The target was a peptidoglycan-binding protein from Thermomonosporaceae, or possibly one domain of it.

Target sequence: MRLEQRFAETALRAGGIRWRSTGGCSDRTVRTCTSFEGVRWGTIKGVIDFAESSGCEITITGGTERGHAPGTYSHANGYKLDIAPGRCVDAAIKRYPSAGTRGDGARLYRSPDGTVFAREKDHWDITFR

Starting antibody Fv: VH: QVQLQESGPGLVKPSETLSLTCTVSGFSVTQGFWHWVRQAPGKGLEWLGVISFSGRITYNTPFTSRLTISVDTSKNQFSLKLSSVTAADTAVYYCARRQVLSLDHWGQGTLVTVSS VL: EIVLTQSPDFQSVTPKEKVTITCRASQSVGILLHWYQQKPDQSPKLLIKHRSTLDSGIPSRFSGSGSGTDFTLTINSLEAEDAATYYCQQSVLWPVTFGQGTKLEIK

Predicted starting complex, target first:
């Protein structure tokens, strides 16, 4: 199930999740925005579940907006969210088993439900399947 | 598995403070959302308030002046205090956990009667 | 505040019949509408979350449908053990609110 921007925002607020963009916007067609238009409900449930299970404050920095890598399980297809790093988030993710290193050098961690966390330069790239 | 159990006095005098504790097992009270809900005899469910994993508290509007929700992380408990009670506060009090926006675990409930 | 209005308040039902209960929200809740069953002298039990997902261990005769403001709980073939009060609940806005309840009794 794919969500409209307003509903995704409603669910994220109800889940205590924050978001921000470098452009201060939510337009899917703008790469500096943070958009949730067309995001999967499973992806939004997944980030809410991660926040609750980790006890961390979560800030989303990337969603379905342009400027991300293509693919089946991509940002554009609503499978990925980027979140800000931080002491709580980093520690919580690193308690999951290492899943190796992606071709670009990002370290990977996998939760029991199959969610994959990739440590990139300034954020965590999370894939919710 | 997650279990919740309410405890506290079953009888409280009018104008005094009702005090209840929810003991949580199988999950950390520092994670998730922890709710209080009550049900007057023969009536429906009434939401009282919540404390979140970030420590943020929200009270239902009629209770904002009388209700305090708190957490004791060392005992894995969260608590409710309702001041200046009247007979209208007689109810079964439930604690509940929220998981992904639904209340998936509830305590057994404890009846609190407000009487002279 | 989002008001949830259930219909009917009470229904006398026969085993094996199909039963529907409705919940109407005063404003859109998308799919963030949940259903609880409360049997006499018991705490509420989550039946259906997020409009249509059955909670673990809930029999498949229960289903949820709708979206926005209009929601339906369906019991496809009623069992005697389904005699209970049913509540809908929204999780879109604080305060969390419940419907007034629908009591089902066996004829």
């Amino acid at each position: 199930m794919r969500l409209e921007q307003r509903f995704a925002e409603t669910a994220l607020r109800a889940g205590g999740i924050r978001w921000r963009s470098t452009g201060g916007c939510s337009d899917r067609t703008v790469r500096t925005c943070t958009s949730f238009e067309g995001v999967r409900w499973g992806t939004i449930k997944g980030v809410i579940d991660f926040a609750e299970s980790s006890g961390c404050e979560i800030t989303i920095t990337g969603g379905t907006e342009r400027g991300h890598a293509p693919g089946t399980y991509s940002h554009a297809n609503g499978y990925k969210l980027d979140i800000a790093p931080g002491r709580c988030v980093d520690a919580a993710i690193k308690r999951y088993p290492s899943a190796g290193t992606r071709g670009d050098g990002a370290r990977l961690y996998r939760s029991p439900d199959g969610t994959v966390f990739a440590r990139e330069k300034d954020h965590w790239d999370i894939t919710f399947r | 598995q997650v279990q919740l159990q309410e405890s506290g006095p079953g009888l409280v005098k009018p104008s005094e403070t009702l005090s209840l504790t929810c003991t949580v097992s199988g999950f950390s009270v520092t994670q998730g959302f922890w709710h209080w809900v009550r049900q007057a005899p023969g009536k429906g469910l009434e939401w009282l308030g919540v404390i979140s994993f970030s420590g943020r508290i929200t009270y239902n509007t009629p209770f904002t002046s009388r209700l305090t929700i708190s957490v004791d992380t060392s005992k894995n408990q969260f608590s409710l205090k309702l001041s200046s009670v009247t007979a209208a506060d007689t109810a079964v009090y439930y604690c509940a956990r929220r998981q992904v926006l639904s209340l998936d675990h509830w305590g057994q409930g404890t009846l609190v009667t407000v009487s002279s | 505040e989002i008001v949830l209005t259930q219909s009917p308040d009470f229904q006398s039902v026969t085993p094996k019949e199909k039963v529907t209960i409705t919940c109407r929200a005063s404003q859109s809740v998308g799919i963030l509408l949940h259903w609880y069953q409360q049997k006499p002298d018991q705490s509420p039990k989550l039946l259906i979350k997020h409009r249509s997902t059955l909670d673990s261990g809930i029999p498949s005769r229960f289903s949820g449908s709708g979206s926005g403001t209009d929601f339906t709980l369906t019991i496809n073939s009623l069992e005697a053990e389904d005699a209970a009060t049913y509540y809908c609940q929204q999780s879109v806005l604080w305060p969390v609110t419940f419907g007034q309840g629908t009591k089902l009794e066996i004829k």

The site was mostly helical. The light chain covered a largely nonpolar patch around target Trp41, while the heavy chain gathered around target Glu52 and reached Ala14. Residues are numbered sequentially along each chain, not by an antibody scheme. All structures and binding effects described here were computed rather than measured.

## Trial 1

Heavy-chain R98Y + L101M gave a large predicted loss against the starting design. Arg98 had formed a salt bridge with target Glu52 and a hydrogen bond to the backbone of target Ala14, against which Leu101 also packed. The variant could not be placed reliably, so its contacts were unknown. Removing the positive charge was a plausible cost, but the two edits were not separated.

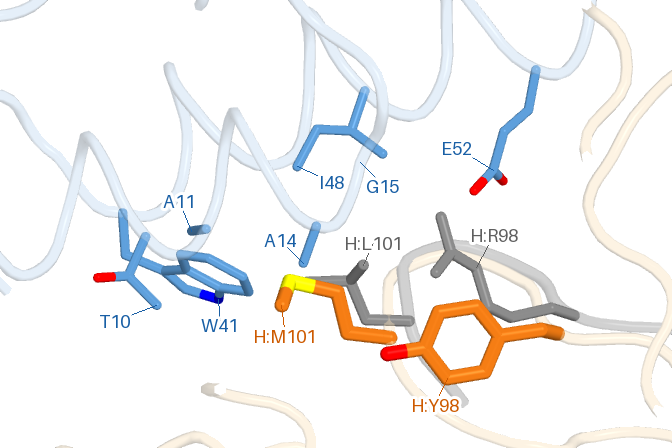
Heavy-chain R98Y + L101M near target Ala14 and Glu52, with old side chains in gray, new ones in orange and target residues in blue. Only one of the repeated predictions is pictured each time, with dashes for its possible hydrogen bonds; only those that persist from model to model count as bonds in the text.

## Trial 2

Heavy-chain F53H + V100K was predicted to weaken binding greatly. Phe53 had rested on target Ala51, Glu52 and Gly55, and Val100 against target Lys45, Ile48 and Asp49. No dependable complex emerged. Both edits made nonpolar contact residues more polar, and the new lysine may also have been repelled by target Lys45.

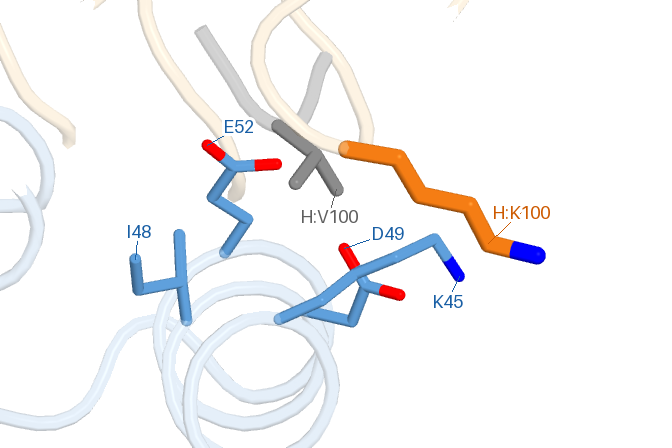
Heavy-chain V100K beside target Lys45, Ile48, Asp49 and Glu52.

## Trial 3

With heavy-chain L101N, predicted affinity decreased sharply. Leu101 had packed against target Ala14, and replacing it was enough to leave the binding mode uncertain. Asparagine is similar in size but polar, which suggested that this spot favored a hydrocarbon over an amide needing hydrogen-bond partners.

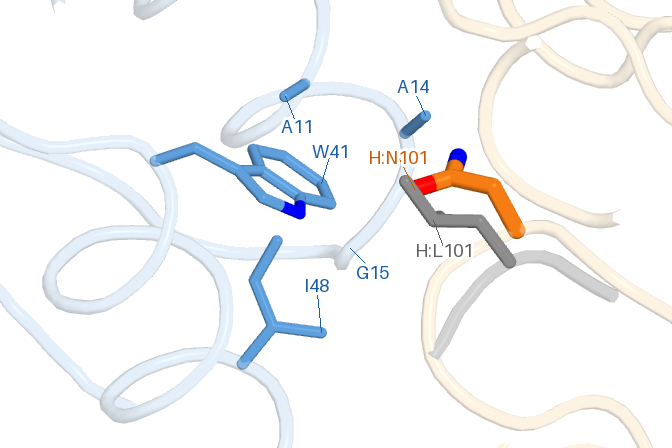
Heavy-chain L101N among target Ala14, Trp41 and Ile48.

## Trial 4

The predicted effect of heavy-chain R56S + light-chain I31T was strongly negative. Arg56 had sat near the like-charged target Arg18, and Ile31 had lain against target Met1 and Trp41. The new contacts could not be established. Any relief of repulsion may have been outweighed by the loss of nonpolar packing, though either edit could have been responsible.

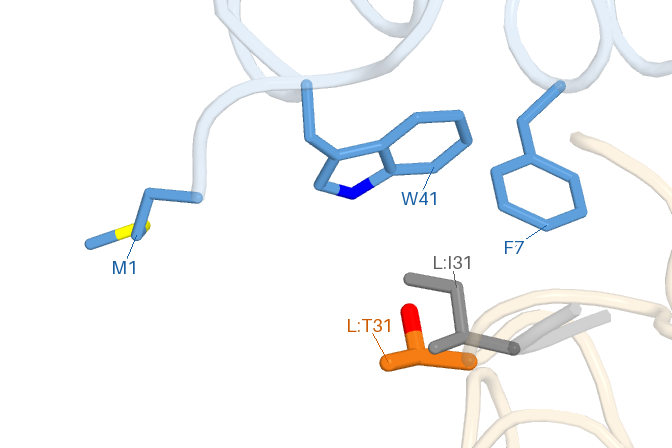
Light-chain I31T with target Met1, Phe7 and Trp41.

## Trial 5

Heavy-chain Q31K + light-chain R51A left predicted affinity about the same. Lys31 kept the glutamine's packing against target Ser53 and its hydrogen bond to that residue's backbone. Arg51 had only grazed target Met1, and Ala51 made no lasting contact. Little changed at the interface, and the edits were not kept.

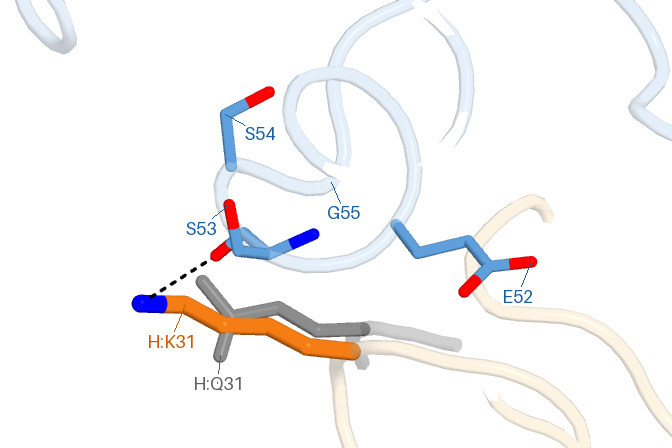
Heavy-chain Q31K alongside target Ser53, Ser54 and Gly55.

## Trial 6

Heavy-chain F53M + light-chain I31R brought a large predicted loss. Phe53 had covered target Ala51, Glu52 and Gly55, and Ile31 had met target Met1 and Trp41. The variant had no trustworthy placement. A flexible methionine may have replaced the flat ring poorly, or a charged arginine may have been unsuited to the nonpolar patch.

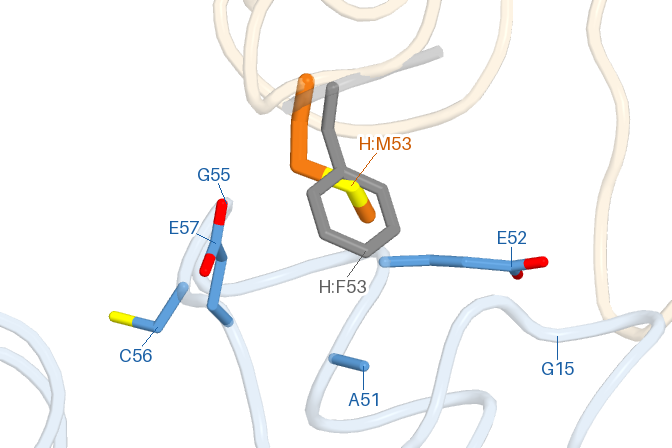
Heavy-chain F53M near target Ala51, Glu52 and Gly55.

## Trial 7

For heavy-chain F53M + L101H, predicted affinity decreased steeply. The original residues had packed near target Gly55 and Ala14, respectively, and their replacements could not be located with confidence. Histidine put a polar group at position 101, as asparagine had, but F53M was never tested alone and may have contributed.

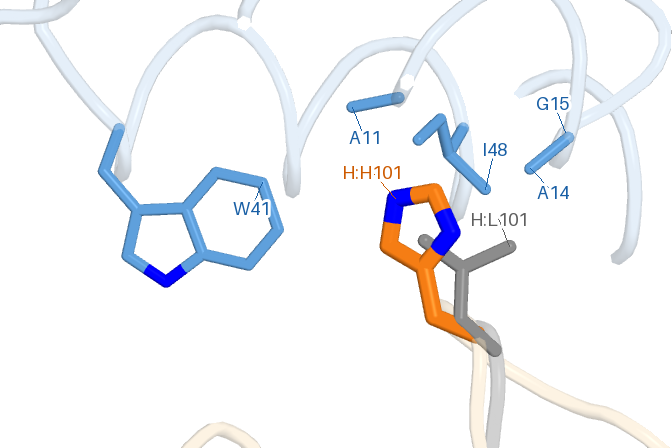
Heavy-chain L101H, laid onto the earlier design's pose, near target Ala14, Trp41 and Ile48.

## Trial 8

Heavy-chain Q31N + F53L had an essentially neutral predicted effect. The shorter Asn31 lost the hydrogen bond to target Ser53 and only brushed that region. Leu53 kept packing against target Glu52 and Gly55 but lost Ala51. Neither that hydrogen bond nor an aromatic ring at heavy-chain 53 appeared essential. The starting design remained the running best.

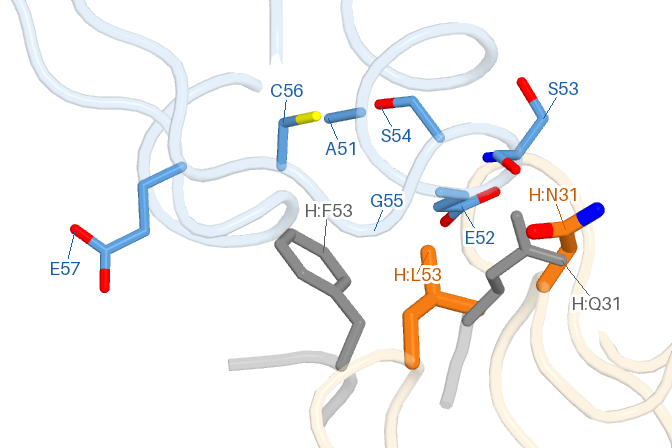
Heavy-chain Q31N + F53L along target Ala51 through Glu57.

## Trial 9

Light-chain T53E was predicted to strengthen binding. Thr53 had made no stable contact, whereas Glu53 formed a hydrogen bond to target Trp41 and a salt bridge with target Lys45. The longer, acidic side chain apparently reached a donor and a positive charge that threonine could not use. This variant became the running best.

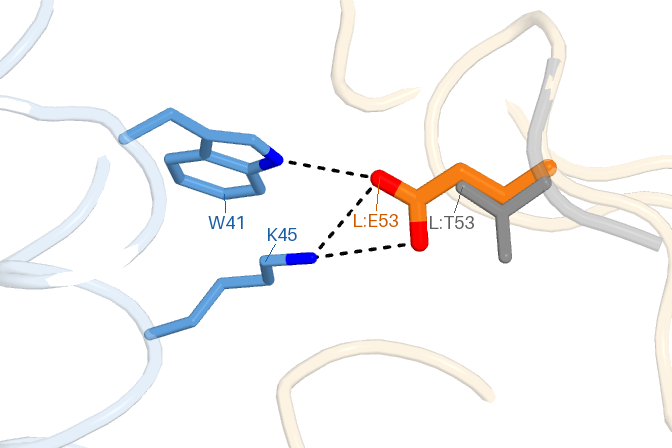
Light-chain T53E with target Trp41 and Lys45.

## Trial 10

Light-chain L32W + V92G produced a large predicted loss against the new running best. Leu32 had nestled among target Phe7, Ala11 and Trp41, while Val92 had touched target Thr10. No reliable arrangement was found. Tryptophan may have overfilled the leucine's space, and glycine may have loosened its loop.

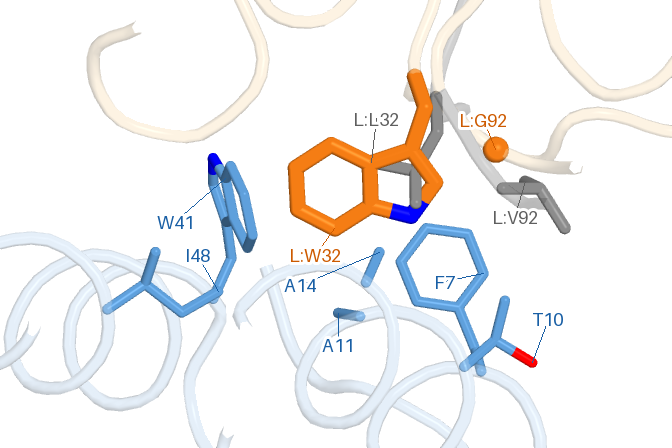
Light-chain L32W + V92G near target Phe7, Thr10, Ala11 and Trp41.

## Trial 11

Heavy-chain F53L + L101I was predicted to weaken binding severely. In the running best, Phe53 contacted target Ala51, Glu52, Gly55 and Cys56, and Leu101 contacted target Ala14 and Ile48. The variant's contacts were unresolved. Because F53L had been tolerated in trial 8, suspicion fell on isoleucine, which branches closer to the backbone than leucine. The differing backgrounds kept that inference tentative.

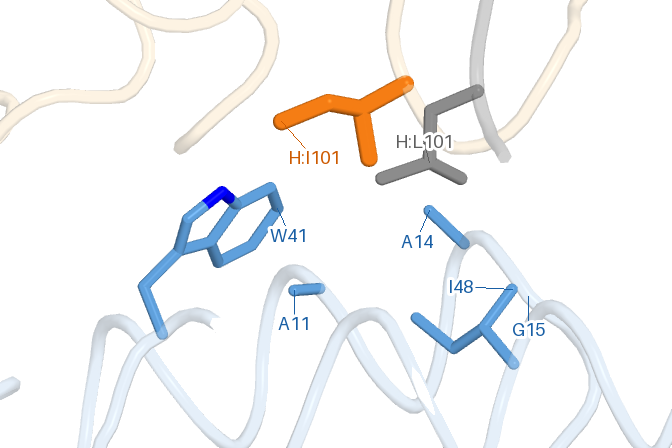
Heavy-chain L101I beside target Ala14, Trp41 and Ile48.

## Trial 12

With light-chain G30F + V92A, predicted affinity increased. Gly30 had scarcely reached target Phe7, but Phe30 packed against both Leu3 and Phe7. Ala92 gave up the valine's packing on target Thr10, only skimming it and Ala14. Light-chain Ile31 and Leu32 lost their contacts with target Phe7, while heavy-chain Val100 regained one with target Ile48.

Wider coverage of the nonpolar patch was a likely explanation, although neither edit was isolated. Both were carried forward.

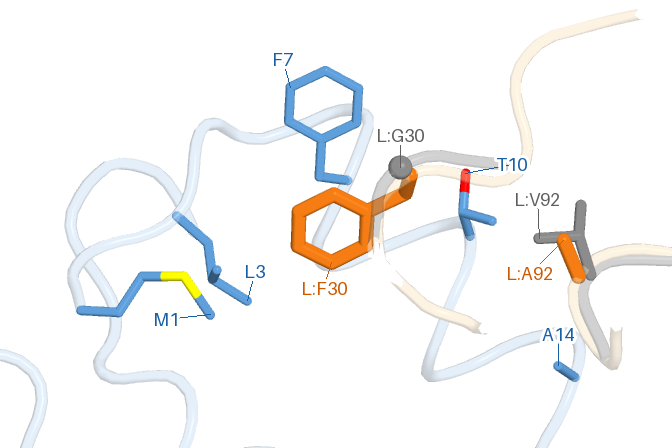
Light-chain G30F + V92A near target Leu3, Phe7, Thr10 and Ala14.

## Trial 13

Heavy-chain F27A + G32E made little difference to predicted affinity. Ala27 lost a marginal contact with target Glu52. Glu32 kept the glycine's backbone hydrogen bond to that residue and added packing, but brought two negative charges together. Heavy-chain Arg98 also lost its salt bridge to target Glu52. These contacts did not readily explain the neutral outcome, and the running best was unchanged.

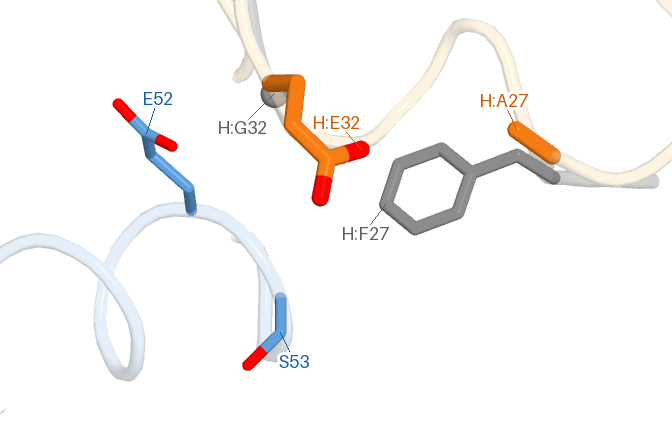
Heavy-chain F27A + G32E beside target Glu52 and Ser53.

## Trial 14

Heavy-chain F53Y + S54R gave no clear predicted gain or loss. Tyr53 retained packing against target Ala51 and Gly55 but lost Glu52 and Cys56. Arg54 lay against target Glu57, as serine had, and added a hydrogen bond to the backbone of target Gly55. The changes may have offset each other, and neither was retained.

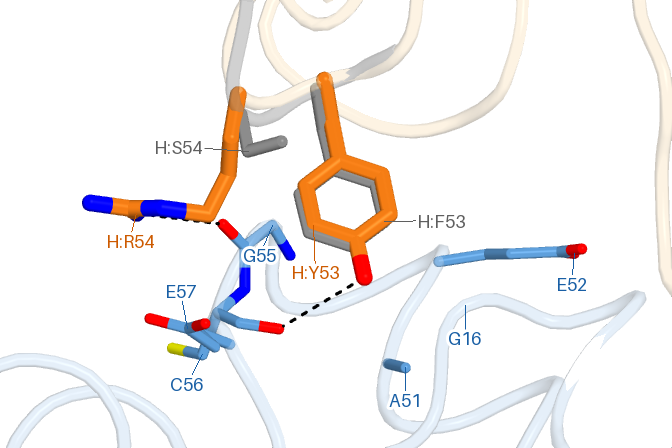
Heavy-chain F53Y + S54R near target Ala51, Gly55 and Glu57.

## Trial 15

For heavy-chain R56I + V100D, the predicted effect was strongly negative. Ile56 removed the like-charge pairing with target Arg18 and touched it only lightly. Asp100 kept the backbone hydrogen bond to target Glu52 but lost the valine's packing on Lys45, Ile48 and Asp49. Light-chain Glu53 also lost its hydrogen bond to target Trp41. A carboxylate probably fitted poorly beside the target's nonpolar Ile48 and acidic Asp49, though a cost from R56I could not be excluded.

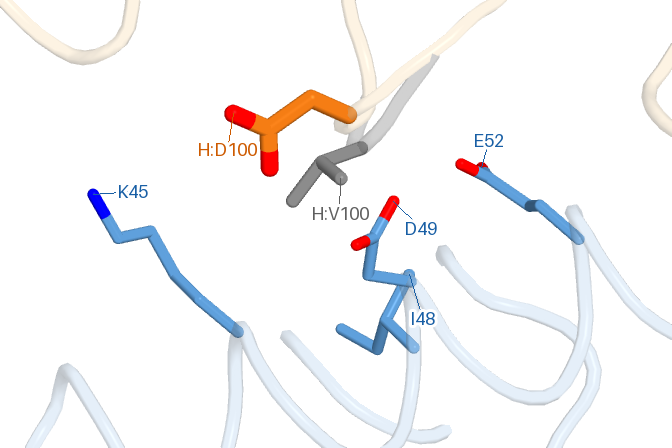
Heavy-chain V100D with target Lys45, Ile48, Asp49 and Glu52.

## Trial 16

Heavy-chain Q31K + F33Y yielded a predicted gain. Lys31 traded the hydrogen bond to target Ser53 for broader packing along Ser53, Ser54 and Gly55. Tyr33 preserved the ring's contact with target Glu52 and added a hydrogen bond to the backbone of target Gly15. Q31K had been part of a neutral pair in trial 5, hinting that the new hydroxyl mattered, but F33Y was never tested alone. Both edits entered the running best.

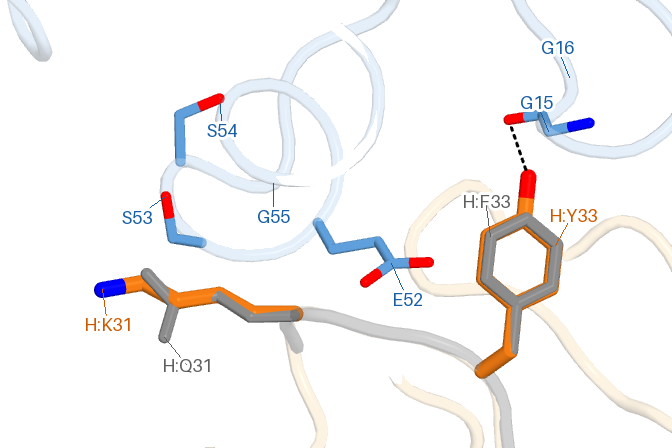
Heavy-chain Q31K + F33Y near target Gly15 and Glu52 through Gly55.

## Trial 17

Heavy-chain V100W + light-chain F30L greatly decreased predicted affinity. Trp100 kept the backbone bond to target Glu52 and the contact with Asp49, adding a hydrogen bond there, but lost Lys45 and Ile48. Leu30 contacted target Phe7 and Thr10 in place of Leu3 and Phe7, and light-chain Ile31 regained target Phe7. The new contacts apparently did not replace the lost packing, and the pair was discarded.

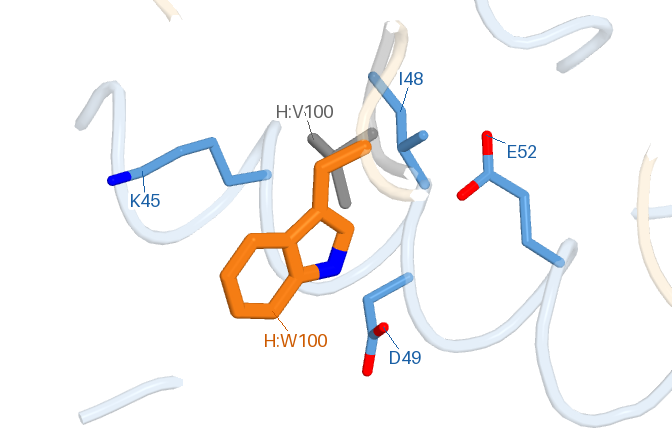
Heavy-chain V100W beside target Lys45, Ile48, Asp49 and Glu52.

## Final design

The overall best came from trial 16. It carried heavy-chain Q31K + F33Y and light-chain G30F + T53E + V92A, a large predicted gain over the start.

Final sequence: VH: QVQLQESGPGLVKPSETLSLTCTVSGFSVTKGYWHWVRQAPGKGLEWLGVISFSGRITYNTPFTSRLTISVDTSKNQFSLKLSSVTAADTAVYYCARRQVLSLDHWGQGTLVTVSS VL: EIVLTQSPDFQSVTPKEKVTITCRASQSVFILLHWYQQKPDQSPKLLIKHRSELDSGIPSRFSGSGSGTDFTLTINSLEAEDAATYYCQQSALWPVTFGQGTKLEIK

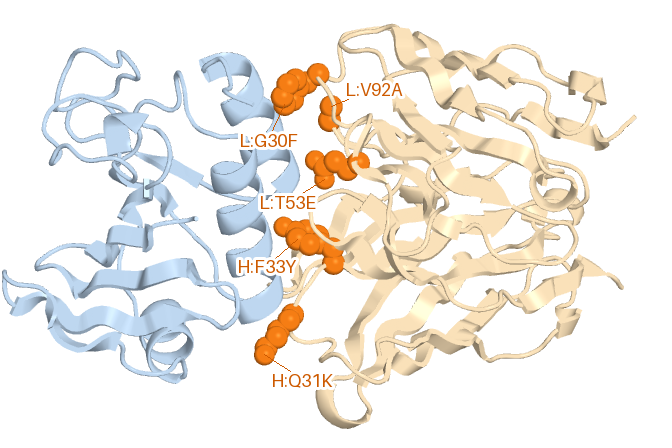
The final complex, with the target in pale blue, the binder in pale orange and side chains changed from the start as orange spheres.

## What the predictions favored

On the light chain, the predictions favored nonpolar cover for target Leu3, Phe7 and Trp41. This came from light-chain Phe30, Ile31 and Leu32, with His50 also against the tryptophan and a small alanine accepted at 92. An acid at light-chain 53, facing target Trp41 and Lys45, was the only gain traced to a single edit.

On the heavy chain, they favored aliphatic Val100 and Leu101 against target Ile48 and Ala14. Heavy-chain Arg98, Tyr33 and the backbones of Gly32 and Val100 surrounded target Glu52, with the arginine and tyrosine also bonding to the target backbone at Ala14 and Gly15. Heavy-chain 31 tolerated several polar residues, and 53 accepted leucine or tyrosine in some pairings.

The clearest edit to avoid was polar asparagine at heavy-chain 101. Paired edits also argued, less directly, against other replacements there, charge or bulk at heavy-chain 100, methionine at heavy-chain 53, polarity at light-chain 31 and bulk at light-chain 32.